# Editing a minibinder against UPF0122 protein FD40_GL000774

The binder covers a mostly helical surface of UPF0122 protein FD40_GL000774, from Lactobacillaceae, where leucines and aromatic residues lie among charged side chains. It has 70 residues and meets this surface chiefly through helices 1 and 3. All structures and binding outcomes here come from a predictive model, not from experiments.

Target sequence: MKIEKNERLTQLFGFYGILLTDIQQQYFSDYYFADLSLAEIAENSSVSRQAIFDNLKRTVKLLEDYEAKLKLAAHFTQIDEGLDVVLAKLEQHELESATTEVRKIKKIIEEN

Starting binder: MIAILELIRKYLKSPGNPEISREVFEALKSLDPEQKERLAAVLQDMLNDPDNNFDPDERERIEELIRALQ

Here is the predicted structure of the unmutated complex.
């Protein structure tokens, strides 16, 4: 039994982890941040490895479902990419265009 | 929206705290209609999820939040 680790999942947990149950948060943190194996988490929690696997798999689905509705990670990416555009335009001495891009970023922040 | 999610968690876990109640409902008022609709959908999904074992008080508070978002 194995669940893939990636930075996107930890980013989603940063946004939505507070919506998870205490047990879901604990198992996610044990696996993704403390790097405990499924067997170690199962032993510490006195449940089967399959129960830990099923819980983590469910937690990943919940994080993705919450992102589908709230899009906080997507909005963060839009802001980050917009800031890269602003920097490029400032380096090209295009002040009016850079200002326009800043206004777009501020609107994204205000609407989300 | 992250700050509002944190307030909601505090609201569900801290029954009878009027300061947290006031803060969460004031924060909901700051949302525009689309934000309200999306947040209400998330809260409804939490209520409908059989894996969440909300007690009756927690369920009532989630329902109050949903009503405030309408």

Each design is compared with the baseline, the best binder so far. Residues belong to the binder unless marked as the target's.

## Design 1: L5F/R38E

Leu5 in helix 1 nestles among target Tyr16, Ile18, Leu19 and Leu70. Arg38 in helix 3 rests on target Lys69, near the like-charged target Lys71. What do an aromatic ring and a charge reversal do?

Result: The design ranks far worse and cannot be reliably placed on the target. Phenylalanine may crowd the leucine's site, though the two edits cannot be separated.

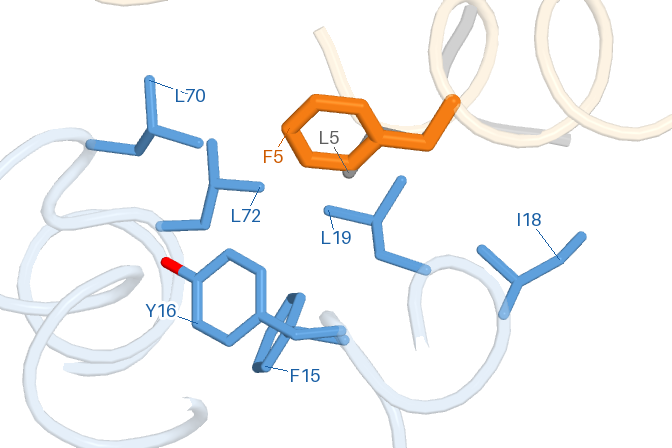
L5F near target Tyr16, Ile18, Leu19 and Leu70, with the old side chain gray, the new one orange and target residues blue. The close-ups each come from a single predicted structure, whose polar contacts are dashed; the text goes by what most predictions agree on, which may be fewer bonds.

## Design 2: I2L/Q35E

Ile2 in helix 1 lies against target Phe15, and Gln35 in helix 3 hydrogen-bonds to the backbone of target Glu111 and Asn112. How do an isomer and an acid compare?

Result: Predicted affinity is about the same, and the baseline stays. Leu2 keeps the hydrophobic contact, while Glu35 loses the hydrogen bonds, suggesting that they contribute little.

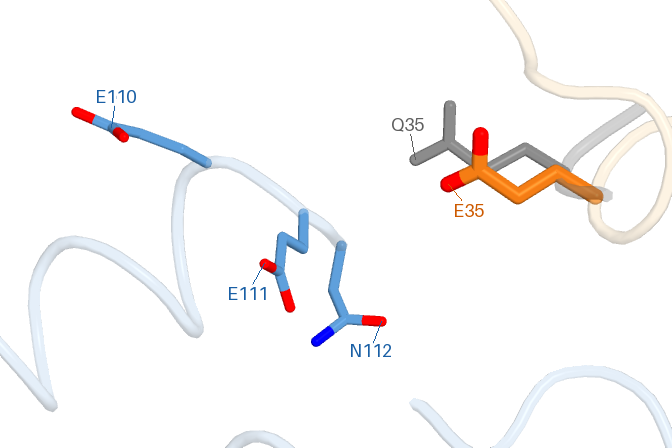
Q35E beside target Glu111 and Asn112.

## Design 3: I2S

What happens when Ile2, still against target Phe15, becomes a small, polar serine?

Result: The calculation favors the edit, and this design becomes the baseline. Ser2 only grazes target Phe15 and Leu72, so a large side chain seems unnecessary here. The contacts do not explain the gain.

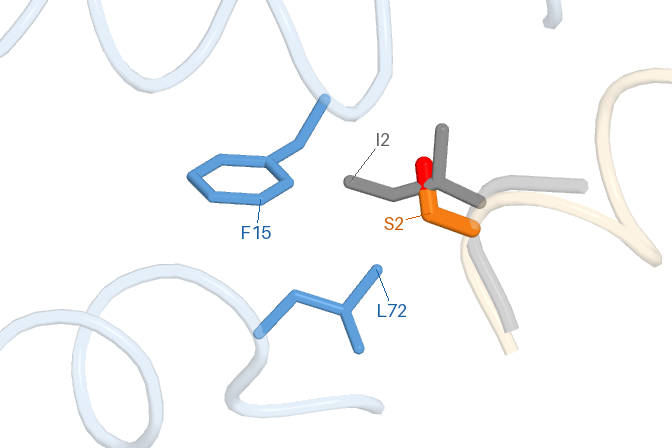
I2S beside target Phe15 and Leu72.

## Design 4: L5I/V42W

Leu5 sits among target Tyr16, Ile18, Leu19 and Leu70, while Val42 in helix 3 meets target Tyr66, Lys69 and Leu70. What follows from reshaping one and enlarging the other?

Result: This is a much poorer predicted binder, with no dependable placement. Both residues remain hydrophobic, so shape is the likely problem: tryptophan's bulk, isoleucine's branching, or both.

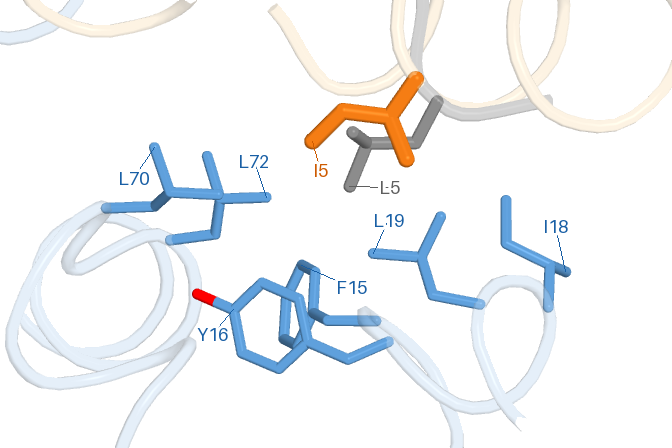
L5I among target Tyr16, Ile18, Leu19 and Leu70.

## Design 5: I8V/D45I

Ile8 in helix 1 has no lasting target contact. Asp45 in helix 3 forms a salt bridge with target Lys69. What comes of trimming the first and making the second hydrophobic?

Result: Predicted affinity rises, and both edits are kept. Ile45 lies against target Tyr66 and Lys69, while Val8 stays off the interface. Covering an aromatic ring and lysine's carbon chain may be worth more than the salt bridge, although D45I is not tested alone.

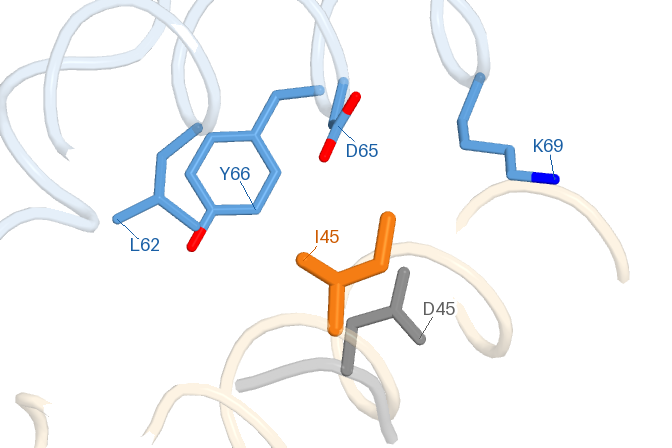
D45I near target Asp65, Tyr66 and Lys69.

## Design 6: A3E/S21A/D32S/L43V

Ala3, Ser21 and Leu43 sit in helices 1, 2 and 3, and Asp32 in a loop. None consistently touches the target. Does editing them matter?

Result: The design scores above the baseline and replaces it. The new residues make no stable target contacts either. An effect on the binder's own fold is possible, but no single edit can be credited.

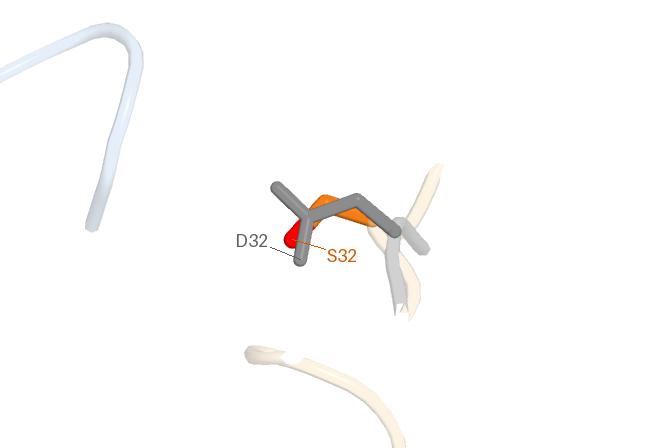
D32S, with no target residue close enough to show.

## Design 7: V42P

Val42 contacts target Tyr66, Lys69 and Leu70. How does proline, similar in size, fare here?

Result: It is strongly disfavored by the calculation. Pro42 reaches the same residues, but nearby contacts shift, and Ile45 loses target Asp65 and Lys69. Proline lacks a backbone hydrogen-bond donor and probably distorts helix 3, outweighing gains such as a salt bridge from Lys13 to target Asp22.

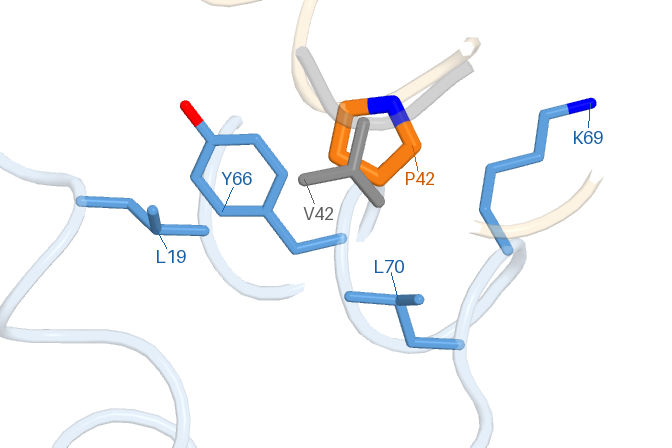
V42P against target Tyr66, Lys69 and Leu70.

## Design 8: Q35E/I45E

Gln35 now only brushes target Glu111 and Asn112, while Ile45 covers target Asp65, Tyr66 and Lys69. What if both become glutamate?

Result: Predicted affinity falls sharply. Glu45 forms a salt bridge with target Lys69 but sits near the negative target Asp65, and Asp49 and Asp51 lose their hydrogen bonds to target Gln24. Since Q35E is tolerated in design 2, the charge at position 45 is the likelier cause.

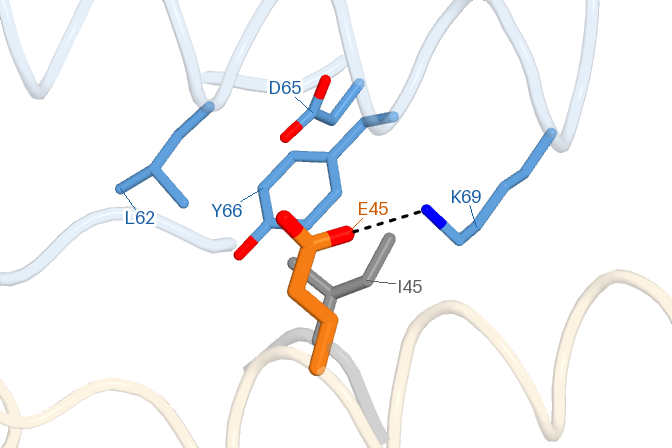
I45E near target Asp65, Tyr66 and Lys69.

## Design 9: R9E/A41P

Arg9 in helix 1 leans on target Ile18, hydrogen-bonds to the backbone of target Ile18 and Leu20, and pairs with target Asp22. Ala41 in helix 3 touches target Lys69. What do a reversed charge and a proline bring?

Result: The design ranks worse. Glu9 still leans on target Ile18 but loses the polar interactions. Pro41 keeps its contact, yet Ile45 parts from target Asp65 and Lys69. Lost charge pairing and helix strain could each contribute.

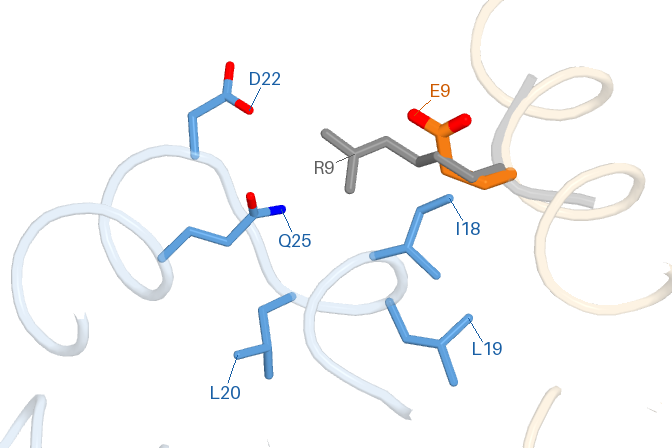
R9E near target Ile18, Leu20 and Asp22.

## Design 10: A41G/L47R

Ala41 touches target Lys69, while Leu47, also in helix 3, has no regular target partner. How do glycine and arginine compare?

Result: This is a better predicted binder and the new baseline. Gly41 scarcely reaches target Lys69, Arg47 stays off the interface, and Asp49 gains contact with target Leu62. Either edit might let the helix settle differently.

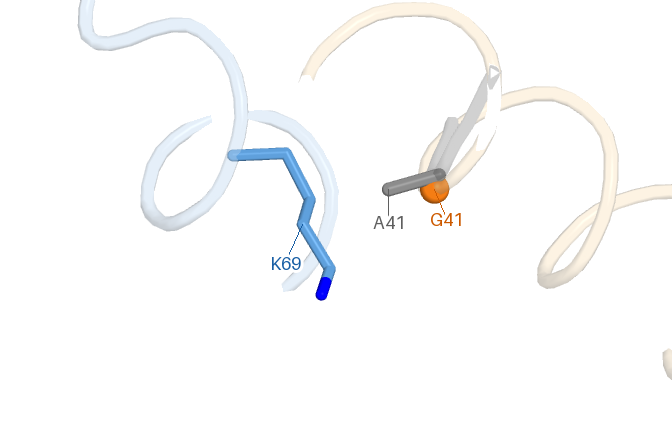
A41G beside target Lys69.

## Design 11: M1F/Q35R/R38Y/D51V

Met1 rests on target Leu70 and Leu72. Gln35 and Arg38 make only glancing contacts, including with target Asn112. Asp51, in a loop, hydrogen-bonds to target Gln24 and pairs with target Arg58. What happens when all four change?

Result: The design scores far below the baseline, and its position on the target is uncertain. Valine cannot make the salt bridge, which may matter, but any of the edits could be responsible.

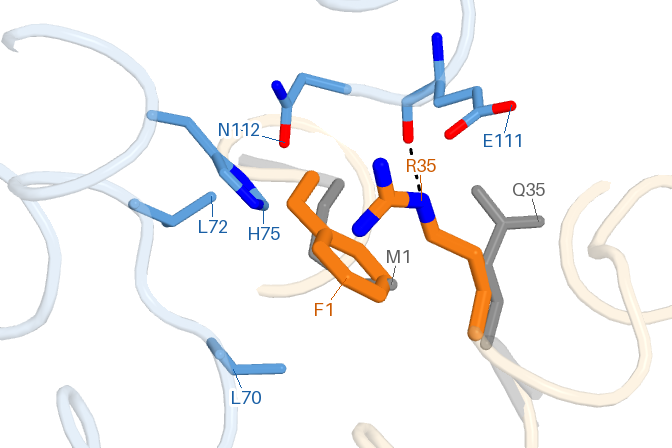
M1F and Q35R with target Leu70, Leu72, Glu111 and Asn112.

## Design 12: M1I/L39F/D49N/D51F

Met1 meets target Leu70 and Leu72, and Leu39 in helix 3 skims target Leu70. In the loop, Asp49 contacts target Gln24 and Leu62, and Asp51 target Gln24 and Arg58. What if the hydrophobic pair is reshaped and both acids are replaced?

Result: Predicted affinity falls steeply. Ile1 and Phe39 keep similar contacts, and Asn49 retains only target Leu62. Phe51 lies against target Gln24, Asn55 and Arg58 without the former hydrogen bond or salt bridge. The loop's lost polar interactions are a plausible cause.

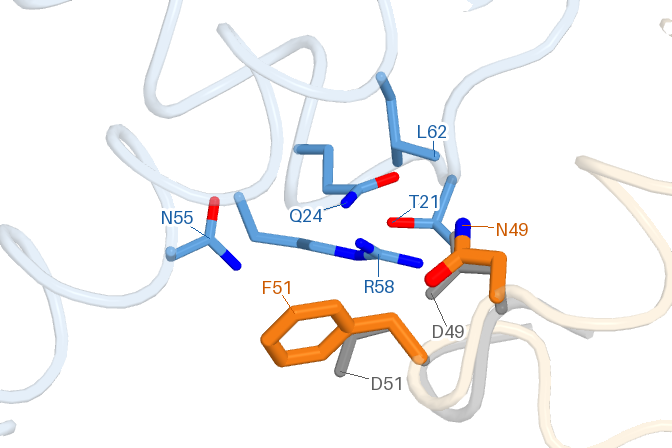
D51F and D49N near target Gln24, Asn55, Arg58 and Leu62.

## Design 13: N17D/E37R/D49N/R59K

Asp49 touches target Gln24 and Leu62. Asn17 in a loop, Glu37 in helix 3 and Arg59 in helix 4 lie outside the interface. How does D49N fare in this company?

Result: The design ranks about level and is not kept. Asn49 again loses the hydrogen bond to target Gln24, and the others gain no contacts. This suggests that D49N alone does not explain design 12.

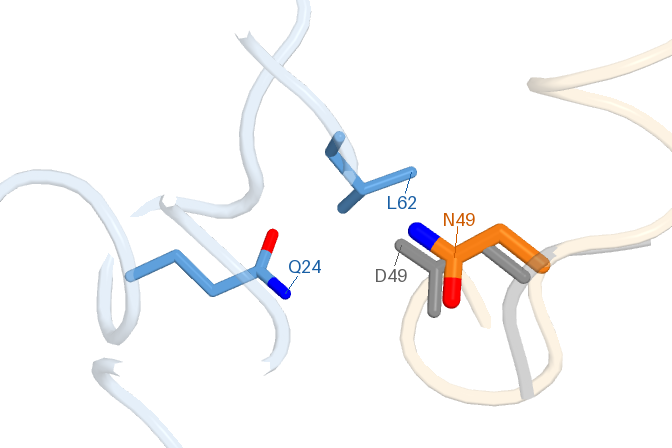
D49N with target Gln24 and Leu62.

## Design 14: K10A

Lys10 in helix 1 has no persistent target contact. Does its charge matter?

Result: Predicted affinity is essentially unchanged, and the baseline stands. Ala10 also stays clear of the target, so the charge appears dispensable.

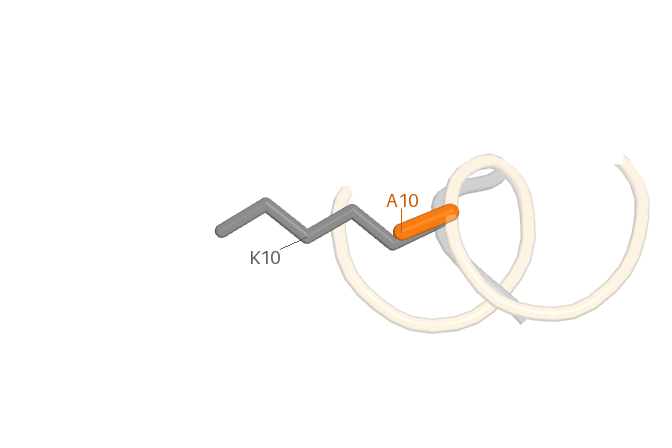
K10A, with no target residue near enough to draw.

## Design 15: E6R

Glu6 in helix 1 touches target Ile18 in the starting binder, but not consistently in the baseline. What does reversing its charge do?

Result: The calculation shows no clear preference, so Glu6 stays. Arg6 merely brushes target Ile18 and apparently finds no charged partner.

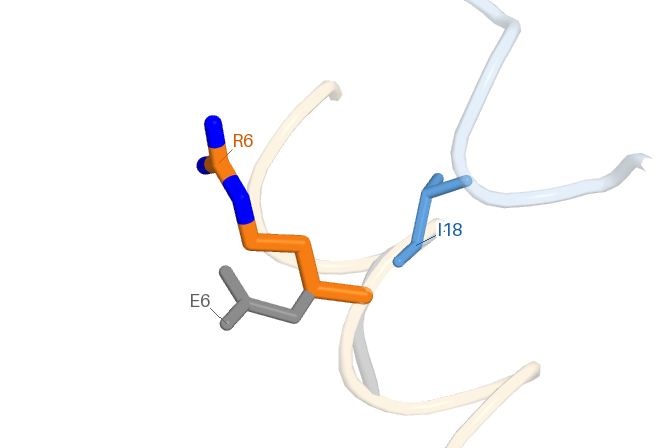
E6R beside target Ile18.

## Design 16: P15G/N52A

Both residues lie in loops, Pro15 off the interface and Asn52 just reaching target Thr21. What follows from making them smaller?

Result: The design scores about the same and is set aside. Ala52 still grazes target Thr21. Asp51 loses its hydrogen bond to target Gln24, seemingly at little cost.

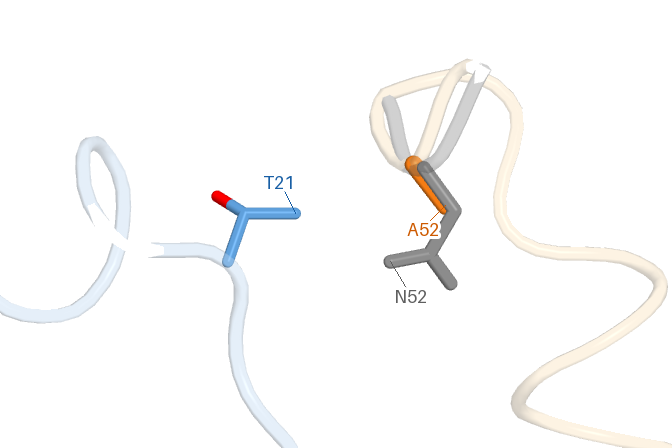
N52A beside target Thr21.

## Design 17: N53G

Loop residue Asn53 has no stable target partner. Does a flexible glycine change anything?

Result: The ranking hardly moves, and the baseline remains. Gly53 gains no contact, consistent with a position outside the interface.

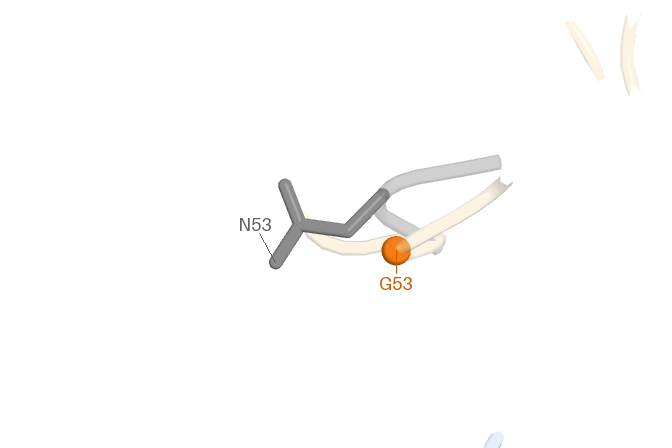
N53G, with no target residue in drawing range.

## Design 18: Q35M

Gln35 lightly touches target Glu111 and Asn112. How does a nonpolar methionine compare?

Result: Predicted affinity holds roughly steady, and the edit is not kept. Met35 settles against target Asn112, but contact with this chain end probably adds little.

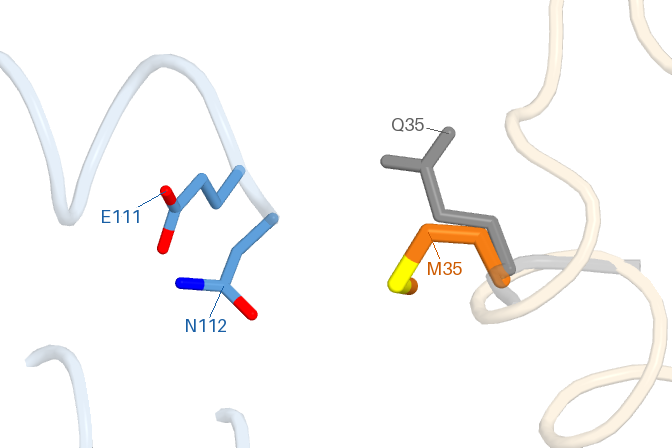
Q35M beside target Glu111 and Asn112.

## Design 19: N52S

Asn52 makes a marginal contact with target Thr21. What does a shorter polar side chain do?

Result: The design ranks alongside the baseline, which stays. Ser52 keeps the light contact, and Asp51 again loses its hydrogen bond to target Gln24, suggesting that this bond is optional.

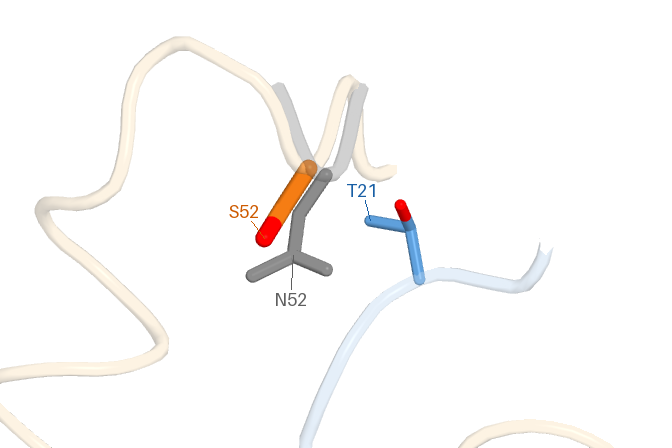
N52S beside target Thr21.

## The final binder

Design 10 is the best overall. It carries I2S/A3E/I8V/S21A/D32S/A41G/L43V/D45I/L47R, ranks far better than the starting binder, and has a confidently predicted interface.

Final sequence: MSEILELVRKYLKSPGNPEIAREVFEALKSLSPEQKERLAGVVQIMRNDPDNNFDPDERERIEELIRALQ

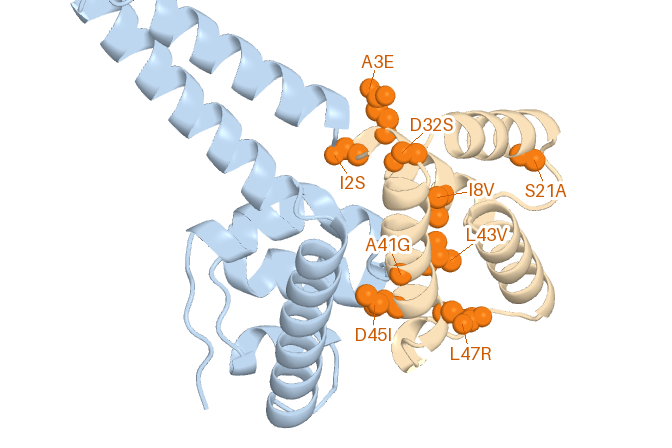
The final complex, with the target pale blue, the binder pale orange and side chains that differ from the start as orange spheres.

## What this target wants

The predictions favor a hydrophobic center of moderately sized side chains. Leu5 meets target Tyr16, Leu19 and Leu70, with Met1 on target Leu70 and Leu72. Val42, Ile45 and Met46 gather around target Tyr66. Position 45 appears to suit a hydrophobic residue better than an acid, even though an acid can pair with target Lys69.

Around that center, the favored designs keep complementary charges: Arg9 for target Asp22 and Asp51 for target Arg58. Each is replaced only alongside other edits, so its importance is inferred. Either hydrogen bond to target Gln24 seems individually expendable.

The calculation disfavors designs that put proline in helix 3, reshape Leu5, enlarge Val42 or remove those charge pairs, though only V42P is tested alone. It prefers serine to isoleucine at position 2 and tolerates the single edits at positions 6, 10, 35, 52 and 53. Edits away from the interface can also raise predicted affinity, so contacts alone are an incomplete guide.